# Mutating a nanobody against an acyl carrier protein

The target is an acyl carrier protein from Pseudomonadota: MSERITKNEIRGRLVDMVAHALESPPQGIRCDILLSKLGVDSMAVVDMSAQLEAWLHMEIEPTIVWDYPTIDAMASYLEEQYLARASLS

The starting nanobody, numbered straight along its chain rather than by an antibody scheme: QVQLVESGGRLVQTGGSLRLSCAASGDISGFYLTGWFRQAPGKEREFVAAIRVSSGNTYYADSVAGRFTISRDNAKNTVALQMNSLKPEDTAIYYCAALARKGPLGFTMYWGQGTQVTVSS

The predicted pose of the binder on its target:
Amino acid sequence: MSERITKNEIRGRLVDMVAHALESPPQGIRCDILLSKLGVDSMAVVDMSAQLEAWLHMEIEPTIVWDYPTIDAMASYLEEQYLARASLS
Amino acid sequence: QVQLVESGGRLVQTGGSLRLSCAASGDISGFYLTGWFRQAPGKEREFVAAIRVSSGNTYYADSVAGRFTISRDNAKNTVALQMNSLKPEDTAIYYCAALARKGPLGFTMYWGQGTQVTVSS
């Protein structure tokens, strides 16, 4: 049993957060489309960054969407940061 | 109970400068991020800048980076936004915002009333 959070788990959590913000079913959320095109505004992104920070126990920039503007890009970045933090412990 | 009150919005010419201020009162002990959003007519409210209360780290939207500077005066519980090299596309209602921890279970976003900034060509 792995205790490590995986990229797929991060992607799934991001899908759930976006679905909640849009009041939409998670099945319709595309991970390769700009969050702005999906209708996620910057207020929602700031809230998402705080939720992710609490979940992953690491500092997450409220500006993350500007550098990583799709769920796929954000998940890849978050996994990289998570693994870097874990390798230091 | 938290109140945020903005001031400083006015009409300025392109290339000009303006300083916005936001005073916070009430139960501010849980503030995590404080900062500014803006909303232009017909557009969604968008992030402008934030400062992390614990570390003082600052974050800026790409459209304002290098032109705007956010700062916080912890003694006065104020956050300020210095806006330089203003452009007509900076025209918007600017909202002070604070993201606060509400116990271990979540976060709450508090908003000010907004202050109008108009940049004429």

Every structure and ranking here is a computed prediction, with no affinity measurement behind it.

1. The first variant, R52S in the binder's CDR2, ranks lower than the starting design, which remains the incumbent. R52 forms salt bridges with the target's E53 and E59 and hydrogen bonds to the backbone of I60. Serine is short and uncharged, so it probably cannot serve this acidic patch, and the variant has no reliable predicted pose.

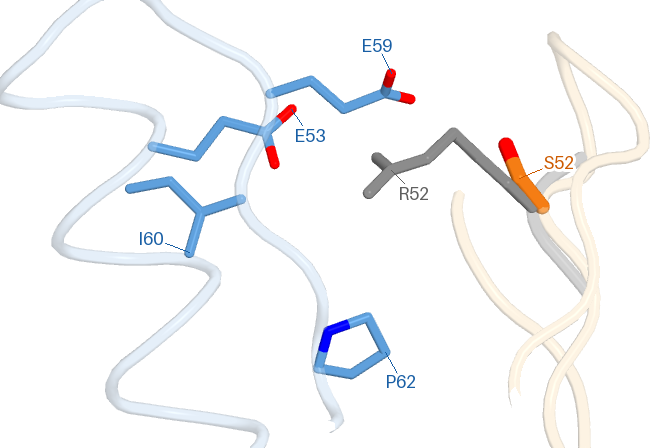
R52S laid onto the earlier pose near target E53, E59, I60 and P62, with the old side chain gray, the new one orange and target residues blue. Throughout, dashed lines are the polar contacts of just the one model drawn; the description keeps to bonds found in a majority of the models.

2. L33V, in CDR1, also scores below the incumbent. The binder's leucine rests against the target's P62, a nonpolar ring in a loop. Valine is just as oily but one carbon shorter, and may fall short of that ring. With the variant's placement uncertain, this remains an inference.

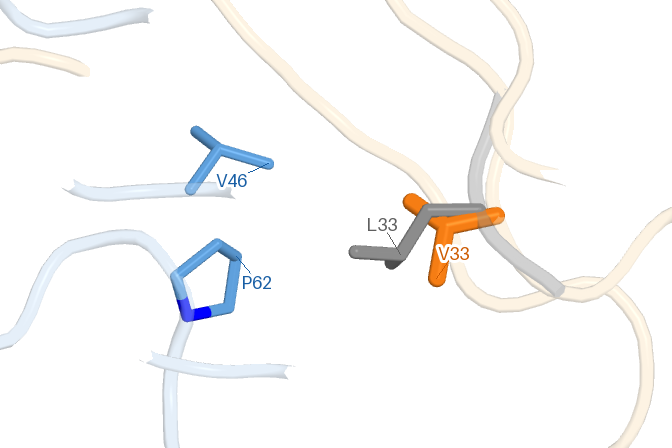
L33V overlaid on the earlier pose, beside target V46 and P62.

3. Next door, Y32E ranks lower. The binder's tyrosine lies against target E53 and hydrogen bonds to it. Glutamate removes the ring and would bring a negative charge up to another negative charge. That is a plausible reason for the decline, though no trustworthy pose emerges to show it.

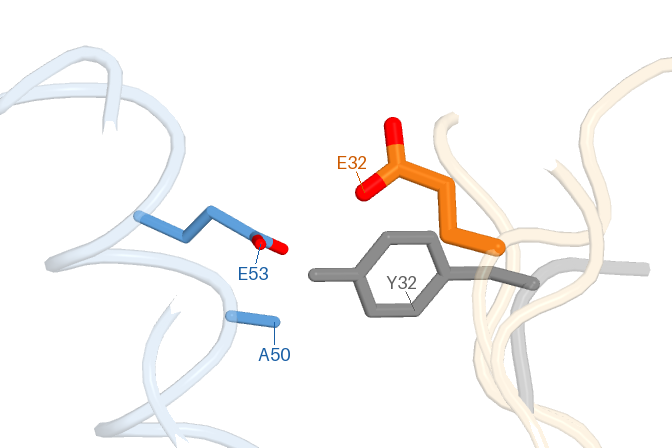
Y32E with target A50 and E53.

4. Pairing R52S with the CDR3 mutation F107H gives a variant that scores below the incumbent. In the starting design, F107 covers A50 and A54 on a target helix, small nonpolar residues that should suit phenylalanine better than the more polar histidine. The variant's pose is unresolved, and since R52S already ranks lower alone, we cannot tell what F107H contributes.

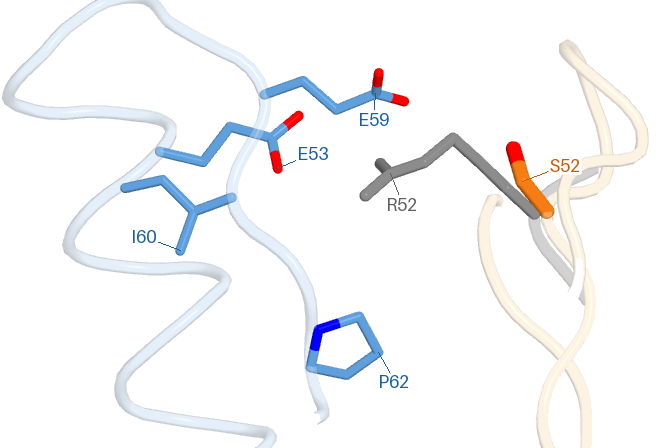
R52S from the double mutant, placed on the earlier pose near target E53, E59, I60 and P62.

5. R52K ranks higher and becomes the incumbent. Lysine keeps the salt bridges to target E53 and E59 and the hydrogen bond to the I60 backbone, while the binder's framework residue F47 gains packing on target V46. Set beside serine, this suggests that the site wants a positive charge on a long arm. Lysine's slimmer tip may let the surrounding surfaces settle together more comfortably.

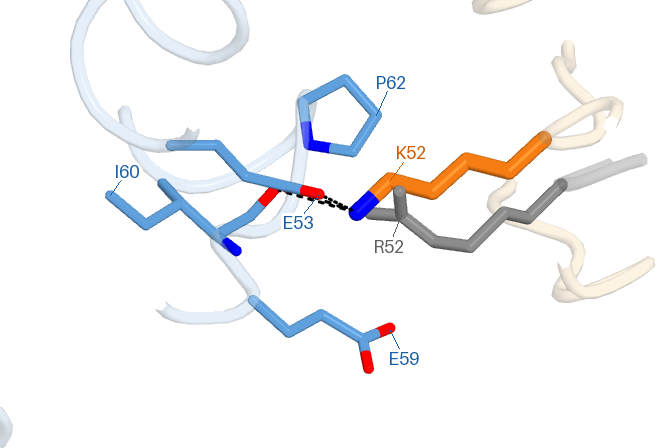
R52K among target E53, E59, I60 and P62.

6. With L105F in CDR3, the design scores below the incumbent. The binder's leucine sits against A54 and W55 on the target helix, whereas phenylalanine leaves them and only grazes Q51. The rigid ring may be awkward to accommodate here, although the changed contacts alone do not establish the cause.

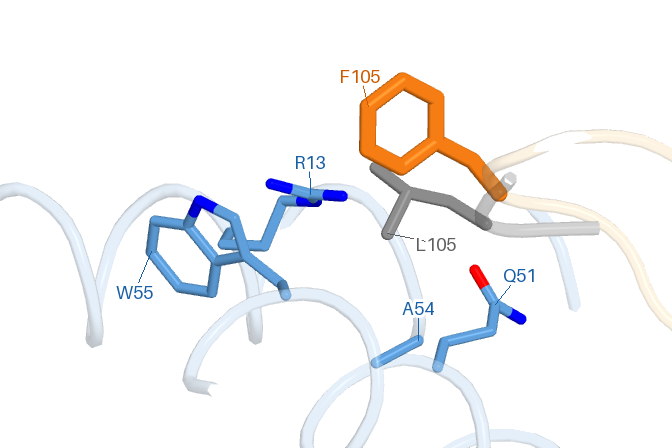
L105F near target R13, Q51, A54 and W55.

7. Y32H scores above the incumbent and replaces it, carrying K52 along. Tyrosine packs against target A50 and E53 and hydrogen bonds to E53; histidine retains the packing without the bond. That bond therefore looks dispensable. A compact ring without glutamate's negative charge seems to suit the spot, but the contacts do not explain why it outranks tyrosine.

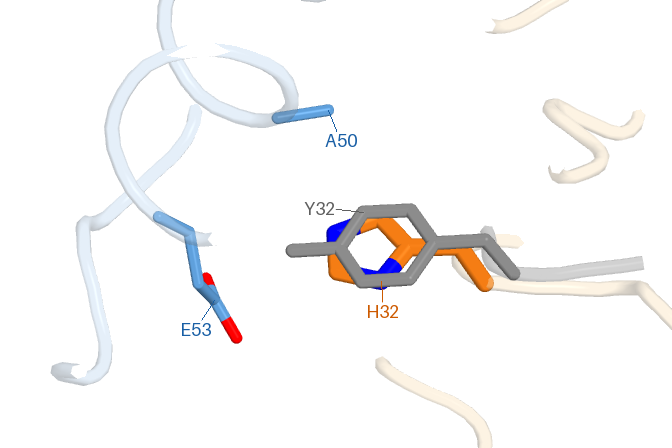
Y32H alongside target A50 and E53.

8. F107R ranks far lower. In the incumbent, the binder's phenylalanine spans target A50, Q51 and A54, while arginine reaches A50 and Q51 but gives up A54. Packing is also lost elsewhere, between binder H32 and target A50, binder F47 and target V46, and binder K52 and target E59. A new hydrogen bond from binder S55 to target E59 does not make up the difference. A flexible, charged side chain appears to be a poor cover for this alanine-rich surface.

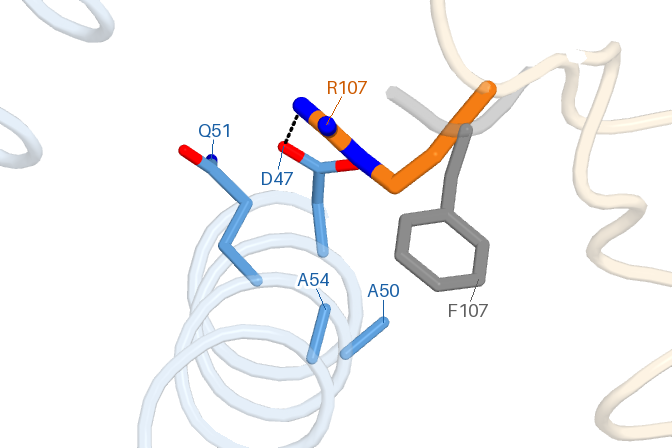
F107R with target D47, A50, Q51 and A54.

9. The combination of L33F and F107I scores far below the incumbent. It puts a larger ring where the binder's leucine meets target P62, and a branched aliphatic side chain where phenylalanine covers A50, Q51 and A54. Both positions stay hydrophobic, yet the complex cannot be placed with confidence. Shape probably matters as well as oiliness, though either mutation could be responsible.

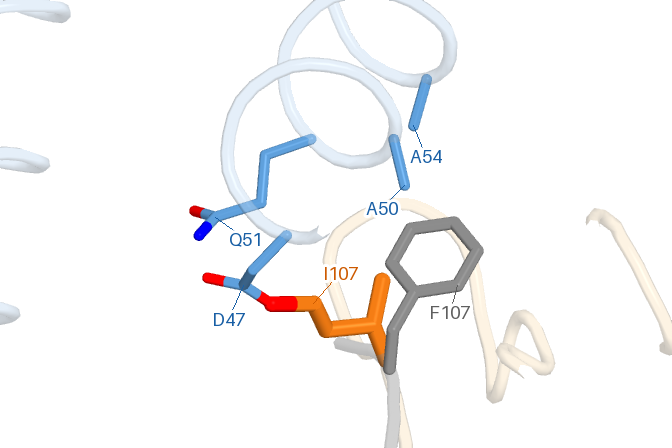
F107I from the double mutant, near target D47, A50, Q51 and A54.

10. Made together, L105H and F107D rank lower. Binder H105 has no lasting contact with the target, where leucine had A54 and W55, and D107 merely brushes target D47 and A50. Binder K52 loses its salt bridge to target E59, while binder S55 gains a hydrogen bond to that residue. Stripping nonpolar surface from CDR3 and placing an acid near D47 both look unhelpful, but their effects cannot be separated.

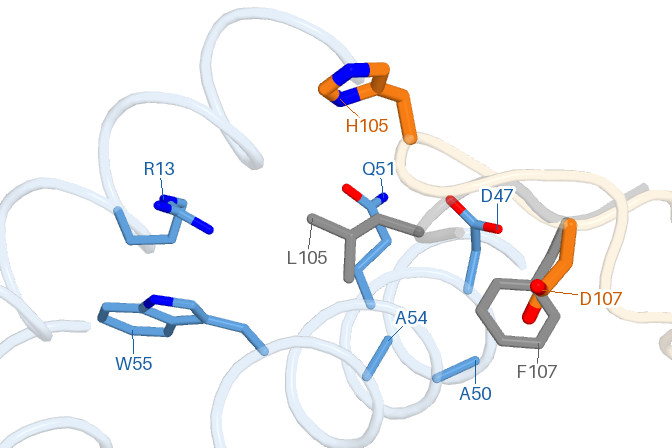
L105H and F107D facing target R13, D47, A50, Q51, A54 and W55.

11. L33Y falls below the incumbent in the ranking. Tyrosine keeps the contact with target P62 and adds V46, and binder H32 picks up a hydrogen bond to target E53. However, binder F37 comes off target V46, K52 loses its bond to the target's I60 backbone, and binder D62 no longer touches target W66. The larger ring seems to win its own contacts at its neighbors' expense. With valine also ranking lower, leucine looks well sized for this space.

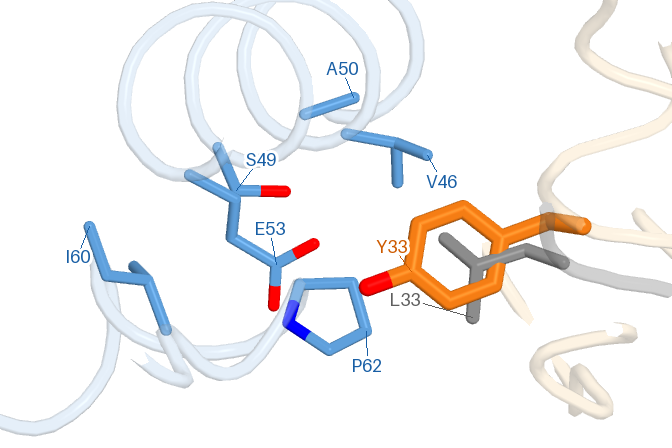
L33Y surrounded by target V46, S49, A50, E53, I60 and P62.

12. Y59E, in the binder's CDR2, ranks far lower. The tyrosine lies over target E61 and P62 and hydrogen bonds to the target's own residue 59, a glutamate. The mutation removes a broad ring and would add negative charge to an already acidic loop. Either could hurt, and the prediction yields no dependable pose to tell them apart.

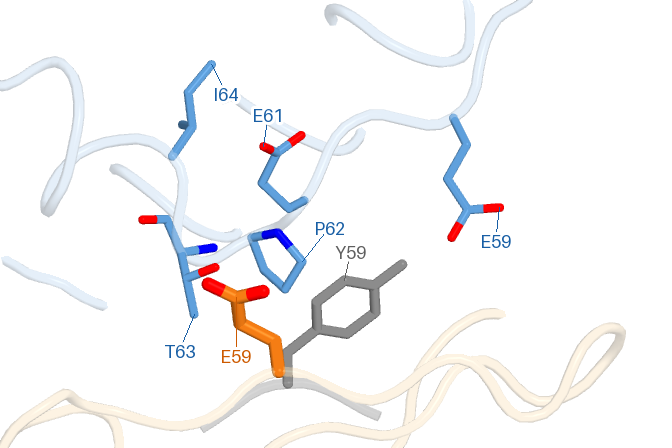
Y59E superimposed on the earlier pose, by target E59, E61, P62, T63 and I64.

13. A variant carrying N57K in CDR2 and L99M in CDR3 scores far below the incumbent. Binder N57 had a hydrogen bond to target E59, and L99 packed against target V46. Lysine near a glutamate sounds attractive, and methionine for leucine sounds mild, yet the binder finds no convincing position. The contacts do not explain the size of the drop or show which mutation drives it.

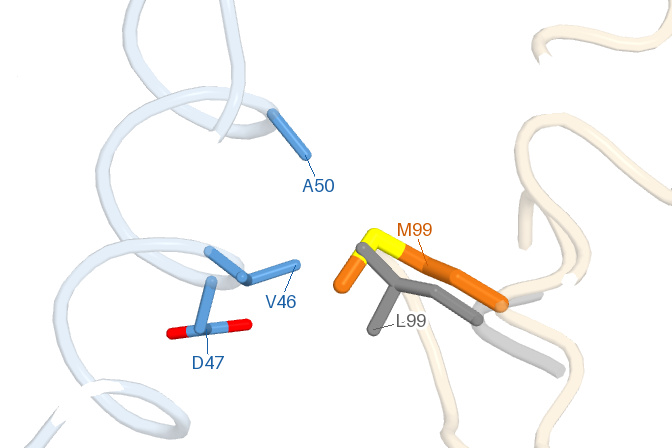
L99M from the double mutant, near target V46, D47 and A50.

14. K52S lands far below the incumbent. Serine gives up the charge and reach that let the binder's lysine pair with target E53 and E59 and bond to the I60 backbone, and the pose is again uncertain. Serine now ranks lower against both arginine and lysine, strengthening the case for a long, basic residue here.

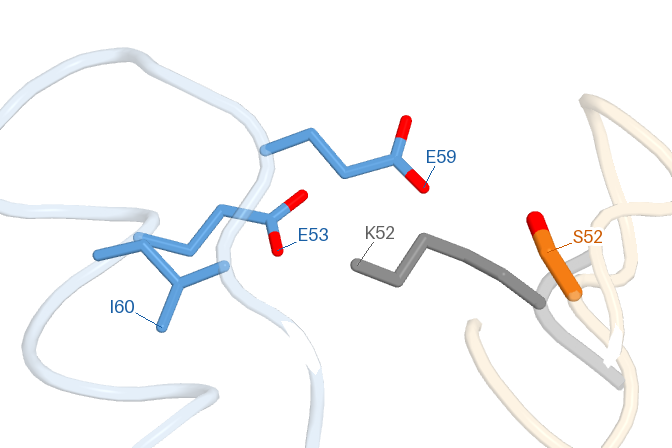
K52S set onto the earlier pose, with target E53, E59 and I60.

15. Y59M also ranks far lower, and its pose is unreliable. Methionine adds no negative charge, so repulsion cannot be the whole story at this binder position. Both replacements lack tyrosine's flat ring, which covers target E61 and P62, and its hydroxyl, which can bond to target E59. Losing one or both is the likelier common cause.

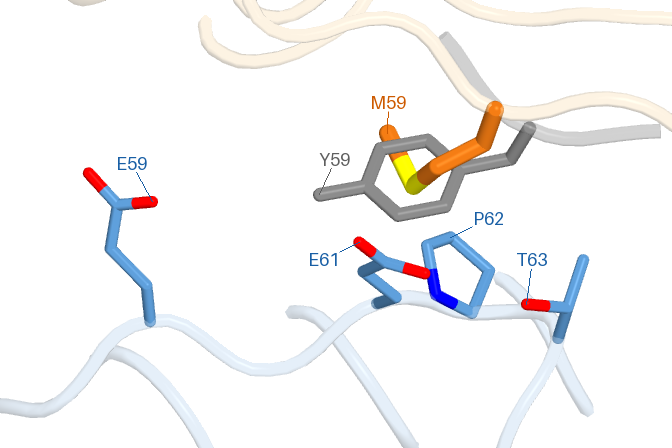
Y59M next to target E59, E61, P62 and T63.

16. K52H combined with L99W scores far below the incumbent. Binder H52 hydrogen bonds to target E53 and touches E59, but the salt bridges and the I60 backbone bond are gone. Binder W99 keeps target V46 and adds A50. The binder also gains hydrogen bonds from H32 to target E53 and from S55 to target E59, which N57 now packs against. Losing the positive charge fits the serine results, although tryptophan's bulk may contribute too.

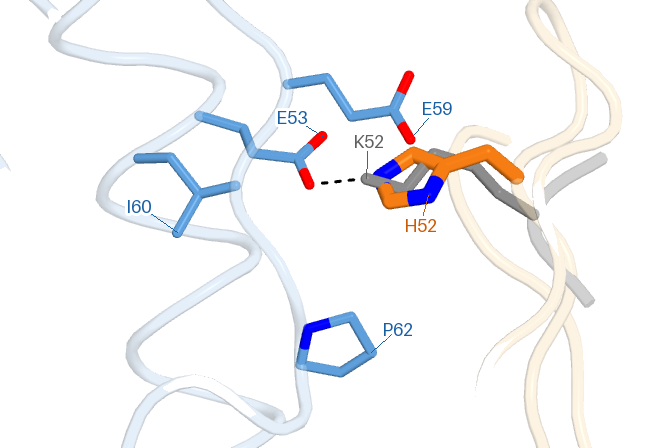
K52H from the double mutant, among target E53, E59, I60 and P62.

17. M109Y, in CDR3, ranks higher and takes over as the incumbent, keeping H32 and K52. The binder's methionine makes only glancing contact with target V46. Tyrosine instead packs against target M43 and hydrogen bonds to its backbone. The gain plausibly comes from giving an underused position both a ring to meet nonpolar surface and a polar group with a partner.

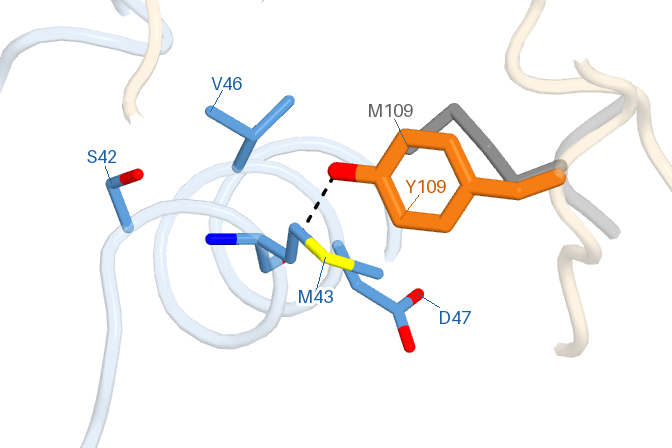
M109Y beside target S42, M43, V46 and D47.

18. L105I scores about level with the incumbent, so leucine stays. Isoleucine leaves target A54 and W55 and only skims R13 and Q51, at no apparent cost. Loss of that same packing is therefore unlikely to explain the phenylalanine result by itself. This binder position may simply tolerate a medium aliphatic side chain better than a ring.

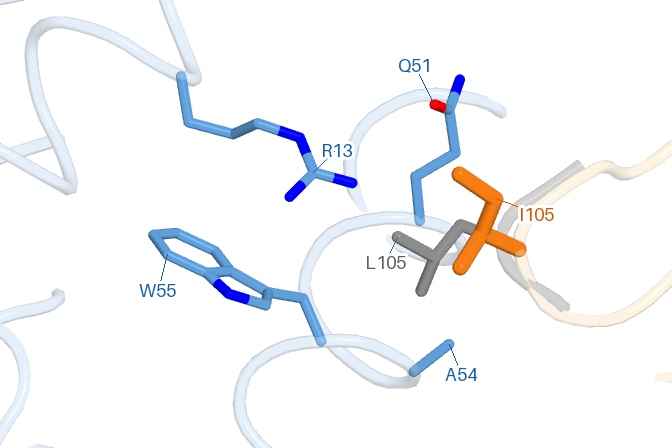
L105I near target R13, Q51, A54 and W55.

19. T58P in CDR2 and G106T in CDR3 together score above the incumbent, and both are kept. Neither binder position holds a consistent target contact before or after, and binder N57 loses its hydrogen bond to target E59, so the contacts do not account for the gain. Introducing proline and replacing glycine can each restrict a loop's motion, which might help, but neither mutation can be credited individually.

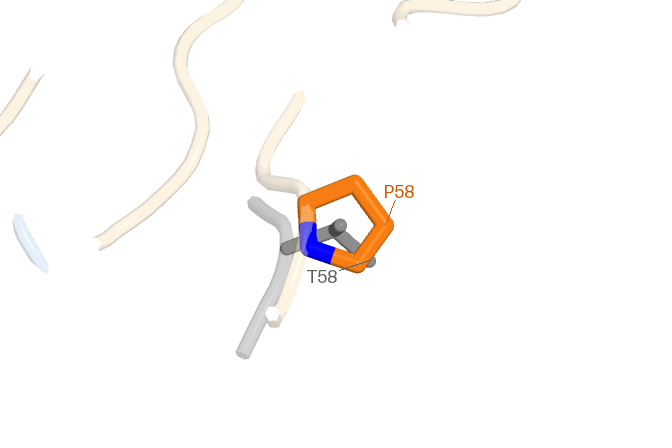
T58P, with no target residue close enough to be drawn.

That variant is the best overall. It carries Y32H, R52K, T58P, G106T and M109Y, ranks far higher than the starting design and has a confidently predicted interface.

Its sequence is: QVQLVESGGRLVQTGGSLRLSCAASGDISGFHLTGWFRQAPGKEREFVAAIKVSSGNPYYADSVAGRFTISRDNAKNTVALQMNSLKPEDTAIYYCAALARKGPLTFTYYWGQGTQVTVSS

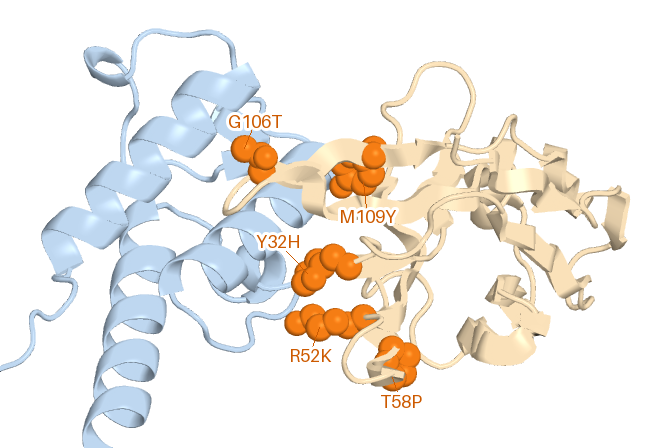
The final complex, with the target pale blue, the binder pale orange and side chains that differ from the start shown as orange spheres.

The predictions favor a binder that meets the target's acidic E53 and E59 with a long, positive side chain at position 52, with lysine ahead of arginine. On the adjoining target loop, they favor tyrosine at binder position 59 over E61 and P62, and leucine at 33 against P62. Along the target helix, the preferred residues are histidine at 32 against A50 and phenylalanine at 107 across A50, Q51 and A54, with either leucine or isoleucine at 105.

Around target M43 and V46, the modelled interface is largely hydrophobic. Tyrosine at binder position 109 is favored there, pairing packing with a backbone hydrogen bond. Binder L99 and the framework residues F37, R45, F47 and W111 fill out this side, with R45 and F47 making backbone hydrogen bonds to target S42, though none of them is tested alone. P58 and T106 are favored as a pair, away from direct contact.

On these predictions, avoid removing the charge at binder position 52, putting an acid at 32, replacing the tyrosine at 59, shrinking or enlarging the leucine at 33, or placing phenylalanine at 105 or arginine at 107. Be wary, too, of new contacts that come at the cost of the established ones around them.